The target is the nitrite reductase (NAD(P)H) small subunit from Streptomycetaceae.

Target sequence: MTAPTAPARTLVEIHDGTTWVPVVAYEELTPGRGVPVLLGTEQIALYRDTAGRLYALDHRDPFSGAYVMARGLLGSRAGVPVVASPMYKQAFDLRTGECLDEEGGPEGTSARLRVWPVRTGPGPGPGPA

Starting binder: EIKESELEKIKANLPNEPGIYFIGDYFVNVALRVENGRRSLIARIYRESKGPQVSPEIEIPKN

Every structure and binding outcome described here is computed rather than measured.

## Trial 1: Ser49Phe

Binder Ser49, in a loop against target Met87, becomes phenylalanine. Predicted affinity rises, and the variant becomes the running best. Phe49 keeps the Met87 contact and also reaches target Ala66, so the ring probably covers this nonpolar patch better than a small hydroxyl side chain can.

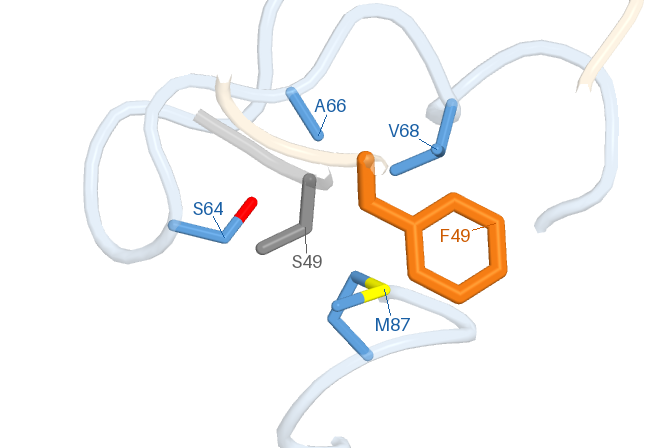
Ser49Phe, with the old side chain gray, the new one orange, and target Ser64, Ala66, Val68 and Met87 blue. Here and below, any dashes link polar atoms that lie close in one sampled model; some don't hold up in repeat predictions, and the text doesn't count them.

## Trial 2: Lys50Asp

This substitution reverses the charge of the next binder loop residue, which rests on target Ser64. The variant is a poorer predicted binder and is dropped. Asp50 only grazes target Ser64, Gly65 and Ala66, perhaps because it lacks the reach of lysine in this design.

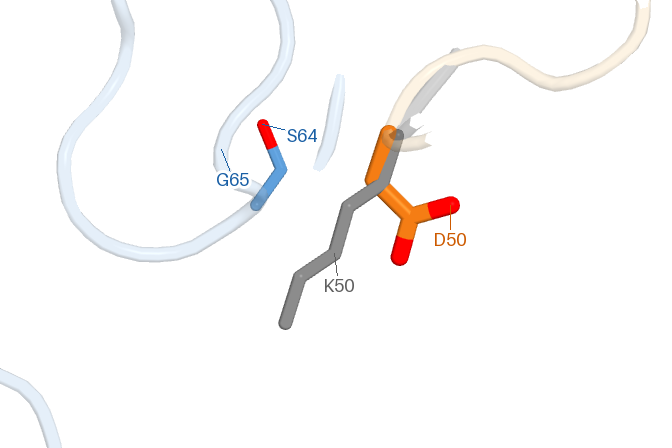
Lys50Asp beside target Ser64 and Gly65.

## Trial 3: Pro18Thr + Arg44Ser

In the binder, loop residue Pro18 lies against target Val35, and Arg44 on the third strand meets target Gln43. With both replaced, predicted binding is greatly reduced, and the complex cannot be modelled reliably. Losing proline's rigidity or arginine's long side chain could each be responsible.

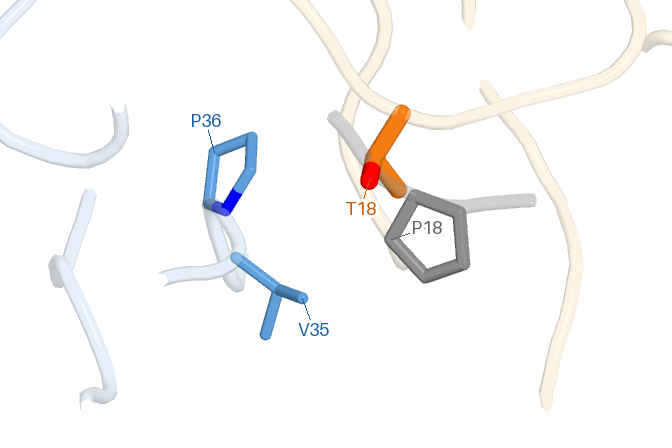
Pro18Thr near target Val35 and Pro36.

## Trial 4: Ile20Val

Ile20, on the binder's first strand, contacts target His59, Val68 and Arg71, and valine trims it by one carbon. The modelled interface improves greatly, and the substitution is carried forward. Val20 gives up His59, keeps the other contacts and adds a backbone hydrogen bond to Arg71. Binder Phe22 now reaches Arg71 too, and binder Ala31 meets target Leu38. The smaller side chain seems to let the strand settle more snugly.

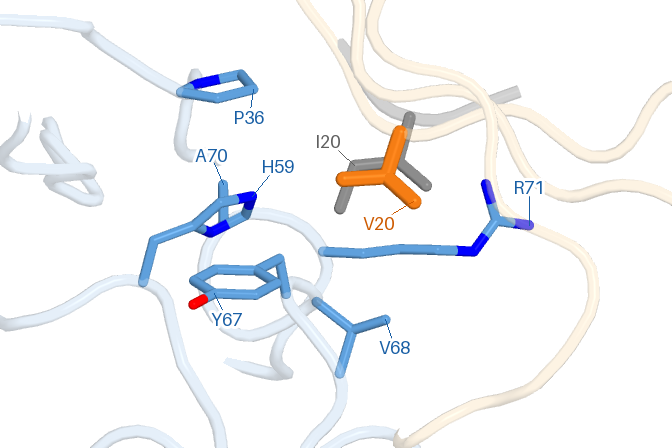
Ile20Val among target His59, Val68 and Arg71.

## Trial 5: Lys50Asp

The charge reversal returns, now alongside Val20, with binder Lys50 again starting against target Ser64. Predicted binding is essentially unchanged, and lysine stays. Asp50 contacts target Gly65, while binder Phe49 loses its packing against target Ala66. The earlier penalty apparently depends on context, though aspartate helps in neither setting.

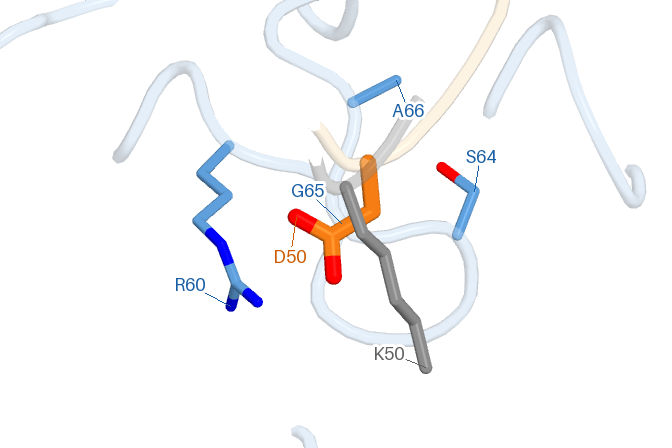
Lys50Asp with target Arg60, Ser64, Gly65 and Ala66.

## Trial 6: Arg33Lys + Ile42Val

Arg33 and Ile42, on the binder's second and third strands, both lean on target Leu38. The double substitution is superior by the score and becomes the running best. Lys33 maintains its contact, whereas Val42 only brushes the leucine. Less bulk may ease the fit around Leu38, but the contacts do not clearly explain the gain, and neither substitution can be credited alone.

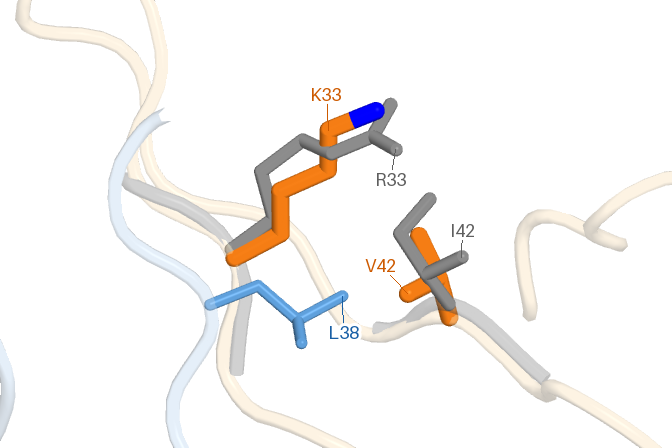
Arg33Lys + Ile42Val around target Leu38.

## Trial 7: Val20Gln

Binder Val20, which sits against target Val68 and Arg71 and makes a backbone hydrogen bond to the latter, becomes a longer, polar glutamine. Predicted affinity falls sharply. Gln20 keeps those interactions and even hydrogen-bonds to target His59. Elsewhere, however, binder Phe22 leaves Arg71, binder Leu32 leaves target Val37, and binder Asn29 trades its hydrogen bond to the target's Tyr67 backbone for one to Gln43. Accommodating the extra length probably disturbs the surrounding fit.

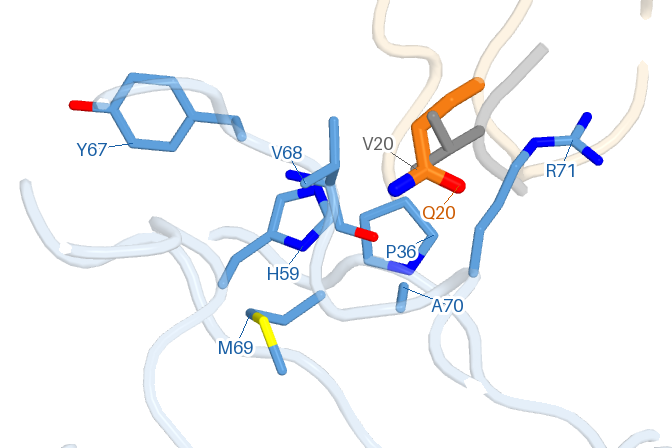
Val20Gln amid target His59, Tyr67, Val68 and Arg71.

## Trial 8: Val20Ala

Here the same binder valine, against target Val68 and Arg71, is cut back to a methyl group. The result is a much poorer predicted binder. Ala20 retains its packing and backbone hydrogen bond with Arg71 but loses Val68, and binder Phe22 again parts from Arg71. The site appears to have a narrow size preference: alanine underfills it, while isoleucine and glutamine are too long.

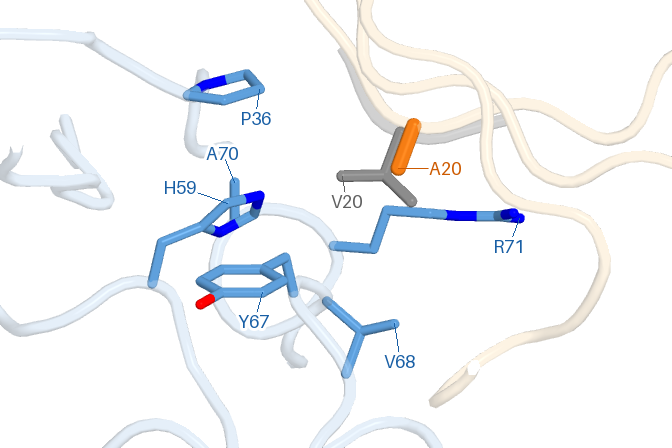
Val20Ala facing target His59, Val68 and Arg71.

## Trial 9: Leu32Pro + Tyr46Ile

Leu32, on the binder's second strand, touches target Val24 and Val37 and pairs backbone to backbone with Pro36 and Leu38. Binder Tyr46, on the third strand, hydrogen-bonds to target Gln43 and lies against Tyr67. Replacing both makes the modelled interface deteriorate severely, leaving no dependable placement of the binder. Proline lacks the amide hydrogen needed for strand pairing and is the natural suspect, although losing the tyrosine may contribute.

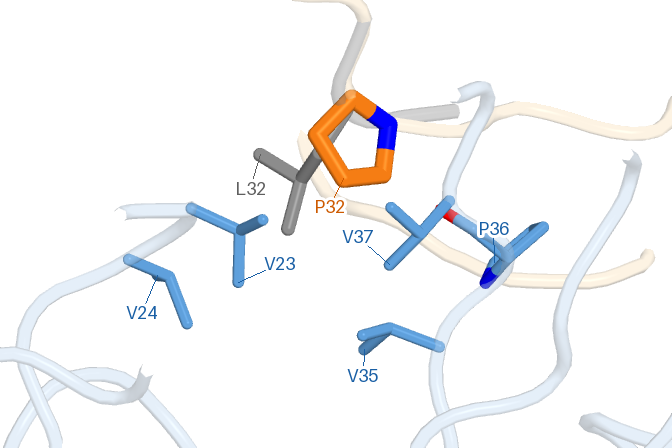
Leu32Pro, laid onto the earlier design's pose, near target Val24, Pro36 and Val37.

## Trial 10: Phe22Tyr

Phe22, on the binder's first strand, rests on target Val68 and Arg71 and here acquires a hydroxyl. Predicted affinity stays about level, so phenylalanine is retained. Tyr22 makes no consistent target contact, while binder Phe27 picks up target Met87. Either that compensates, or the contacts at position 22 contribute little.

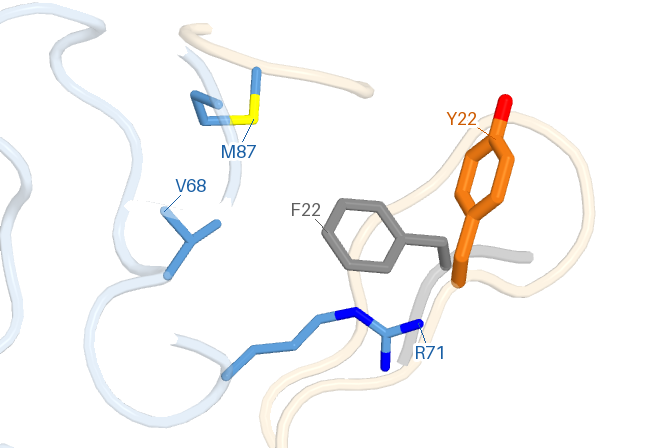
Phe22Tyr with target Val68, Arg71 and Met87.

## Trial 11: Leu32Arg

Arginine replaces the binder leucine that nestles against target Val24 and Val37. Predicted binding is drastically reduced, and the binder's position becomes uncertain. Since arginine can still form backbone hydrogen bonds, the likely problem is a long, charged side chain on a hydrophobic patch.

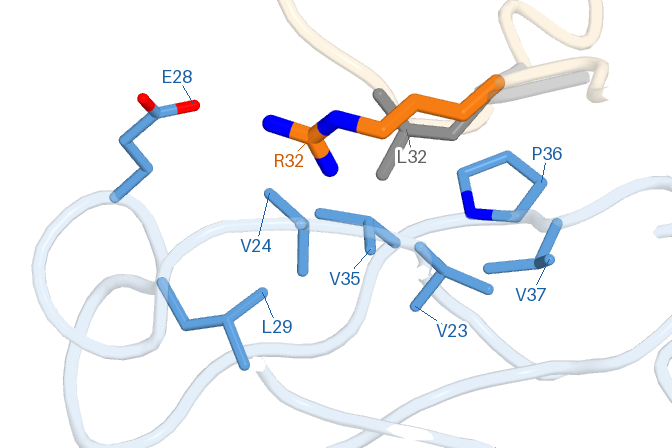
Leu32Arg, overlaid on the earlier design's pose, by target Val24, Glu28 and Val37.

## Trial 12: Ala31Arg + Arg39Thr

Binder Ala31, on the second strand, fits against target Pro36 and Leu38, and binder Arg39, on the third, touches target Val23. The pair of substitutions proves far inferior by the score, and no trustworthy arrangement of the complex emerges. Arginine may be too bulky for alanine's place beside the paired strands, but its effect cannot be separated from that of Arg39Thr.

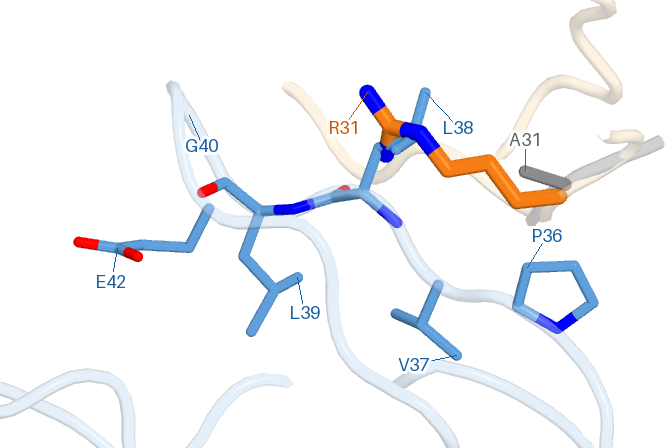
Ala31Arg, placed on the earlier design's pose, beside target Pro36, Val37 and Leu38.

## Trial 13: Val34Ile

Val34, on the binder's second strand, contacts target Val21, Val23 and Leu39 and shares a backbone hydrogen bond with Leu38. With isoleucine, predicted binding is about the same, and the running best stands. Ile34 preserves all these interactions while a few others rearrange, including a new salt bridge from binder Arg39 to target Glu28. The patch seems to tolerate an extra carbon without rewarding it.

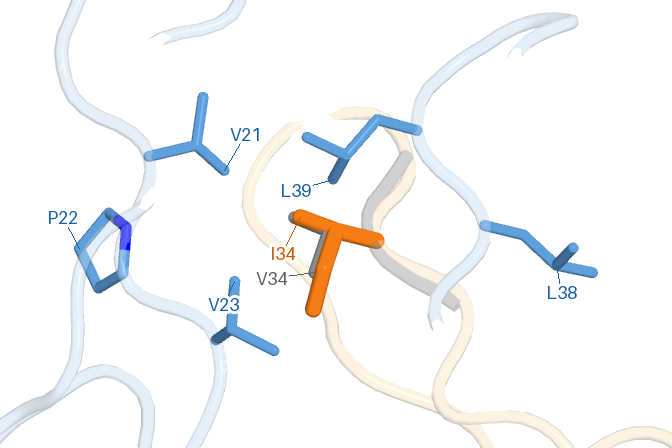
Val34Ile against target Val21, Val23, Leu38 and Leu39.

## Trial 14: Leu32Pro + Lys50Met

Binder Leu32 pairs with the target strand and touches its Val24 and Val37, whereas binder Lys50 now only skims target Ser64 and Gly65. When both are changed, predicted affinity falls steeply, and the binding geometry is unresolved. Both variants containing Pro32 behave alike, which points to broken strand pairing, though neither tests proline alone.

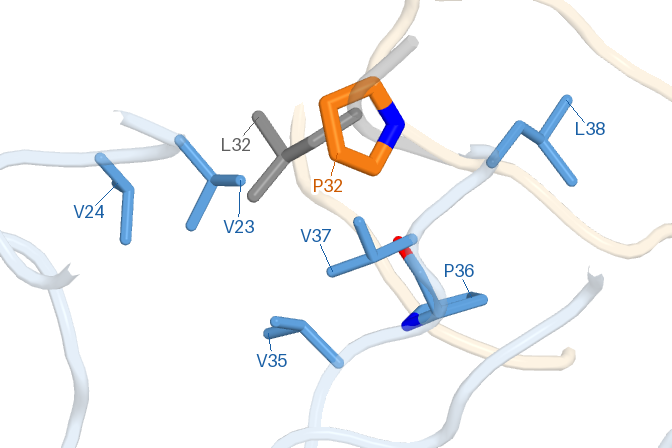
Leu32Pro, superimposed on the earlier design's pose, with target Val24, Pro36, Val37 and Leu38.

## Trial 15: Arg44Asp

Binder Arg44, which in the running best lies along target Leu38, becomes short and acidic. The modelled interface deteriorates markedly. Asp44 makes only glancing contact with target Gln43, and the binder shifts. Despite some new contacts, its Asn29 loses the target Tyr67 backbone, and its Ala31 and Leu32 lose packing with target Leu38 and Val37, respectively. Arginine's long aliphatic stem probably supports the fit, consistent with the Arg44Ser pairing in trial 3, though charge may also matter.

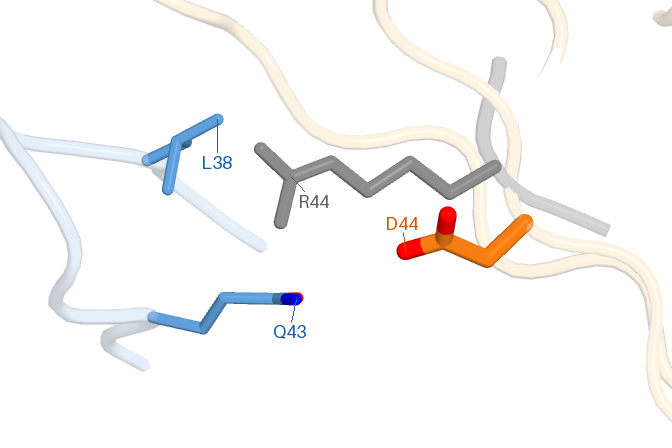
Arg44Asp near target Leu38 and Gln43.

## Trial 16: Val34Phe + Lys50Thr

An aromatic ring replaces binder Val34 against target Val21, Val23 and Leu39, and threonine replaces binder Lys50 at the fringe of target Ser64 and Gly65. This variant is a far poorer predicted binder. Phe34 keeps Val21 and the backbone bond to target Leu38 but loses Val23 and Leu39, while Thr50 scarcely reaches Ser64. The ring probably fits this patch badly, although a contribution from Thr50 cannot be excluded.

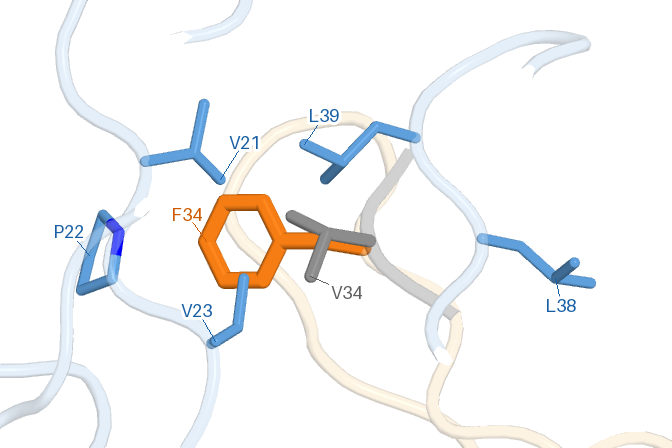
Val34Phe beside target Val21, Val23, Leu38 and Leu39.

## The final design and the target's preferences

The best design overall comes from trial 6. It carries Ile20Val + Arg33Lys + Ile42Val + Ser49Phe and is a far better predicted binder than the start.

Final binder: EIKESELEKIKANLPNEPGVYFIGDYFVNVALKVENGRRSLVARIYREFKGPQVSPEIEIPKN

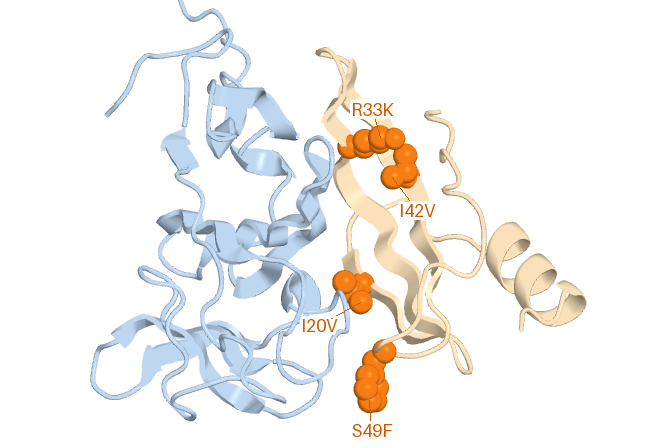
The final complex, with the target pale blue, the binder pale orange and side chains that differ from the start as orange spheres.

The predictions favor a binder strand that pairs with the target backbone at Pro36 and Leu38 and presents nonpolar side chains: a small alanine at 31, leucine at 32, and valine or isoleucine at 34. At binder position 20, against target Val68 and Arg71, they prefer valine to both longer and shorter residues. They also favor phenylalanine at 49 over target Met87, a long arginine at 44 beside Leu38, and Lys33 with Val42 as a pair. Binder Asn29 and Tyr46 supply hydrogen bonds in the model, though neither is tested alone.

The predictions argue against arginine at 32 and aspartate at 44, and find no benefit in aspartate at 50. Proline at 32, arginine at 31 and phenylalanine at 34 also look best avoided, with the caution that each appears only alongside another substitution.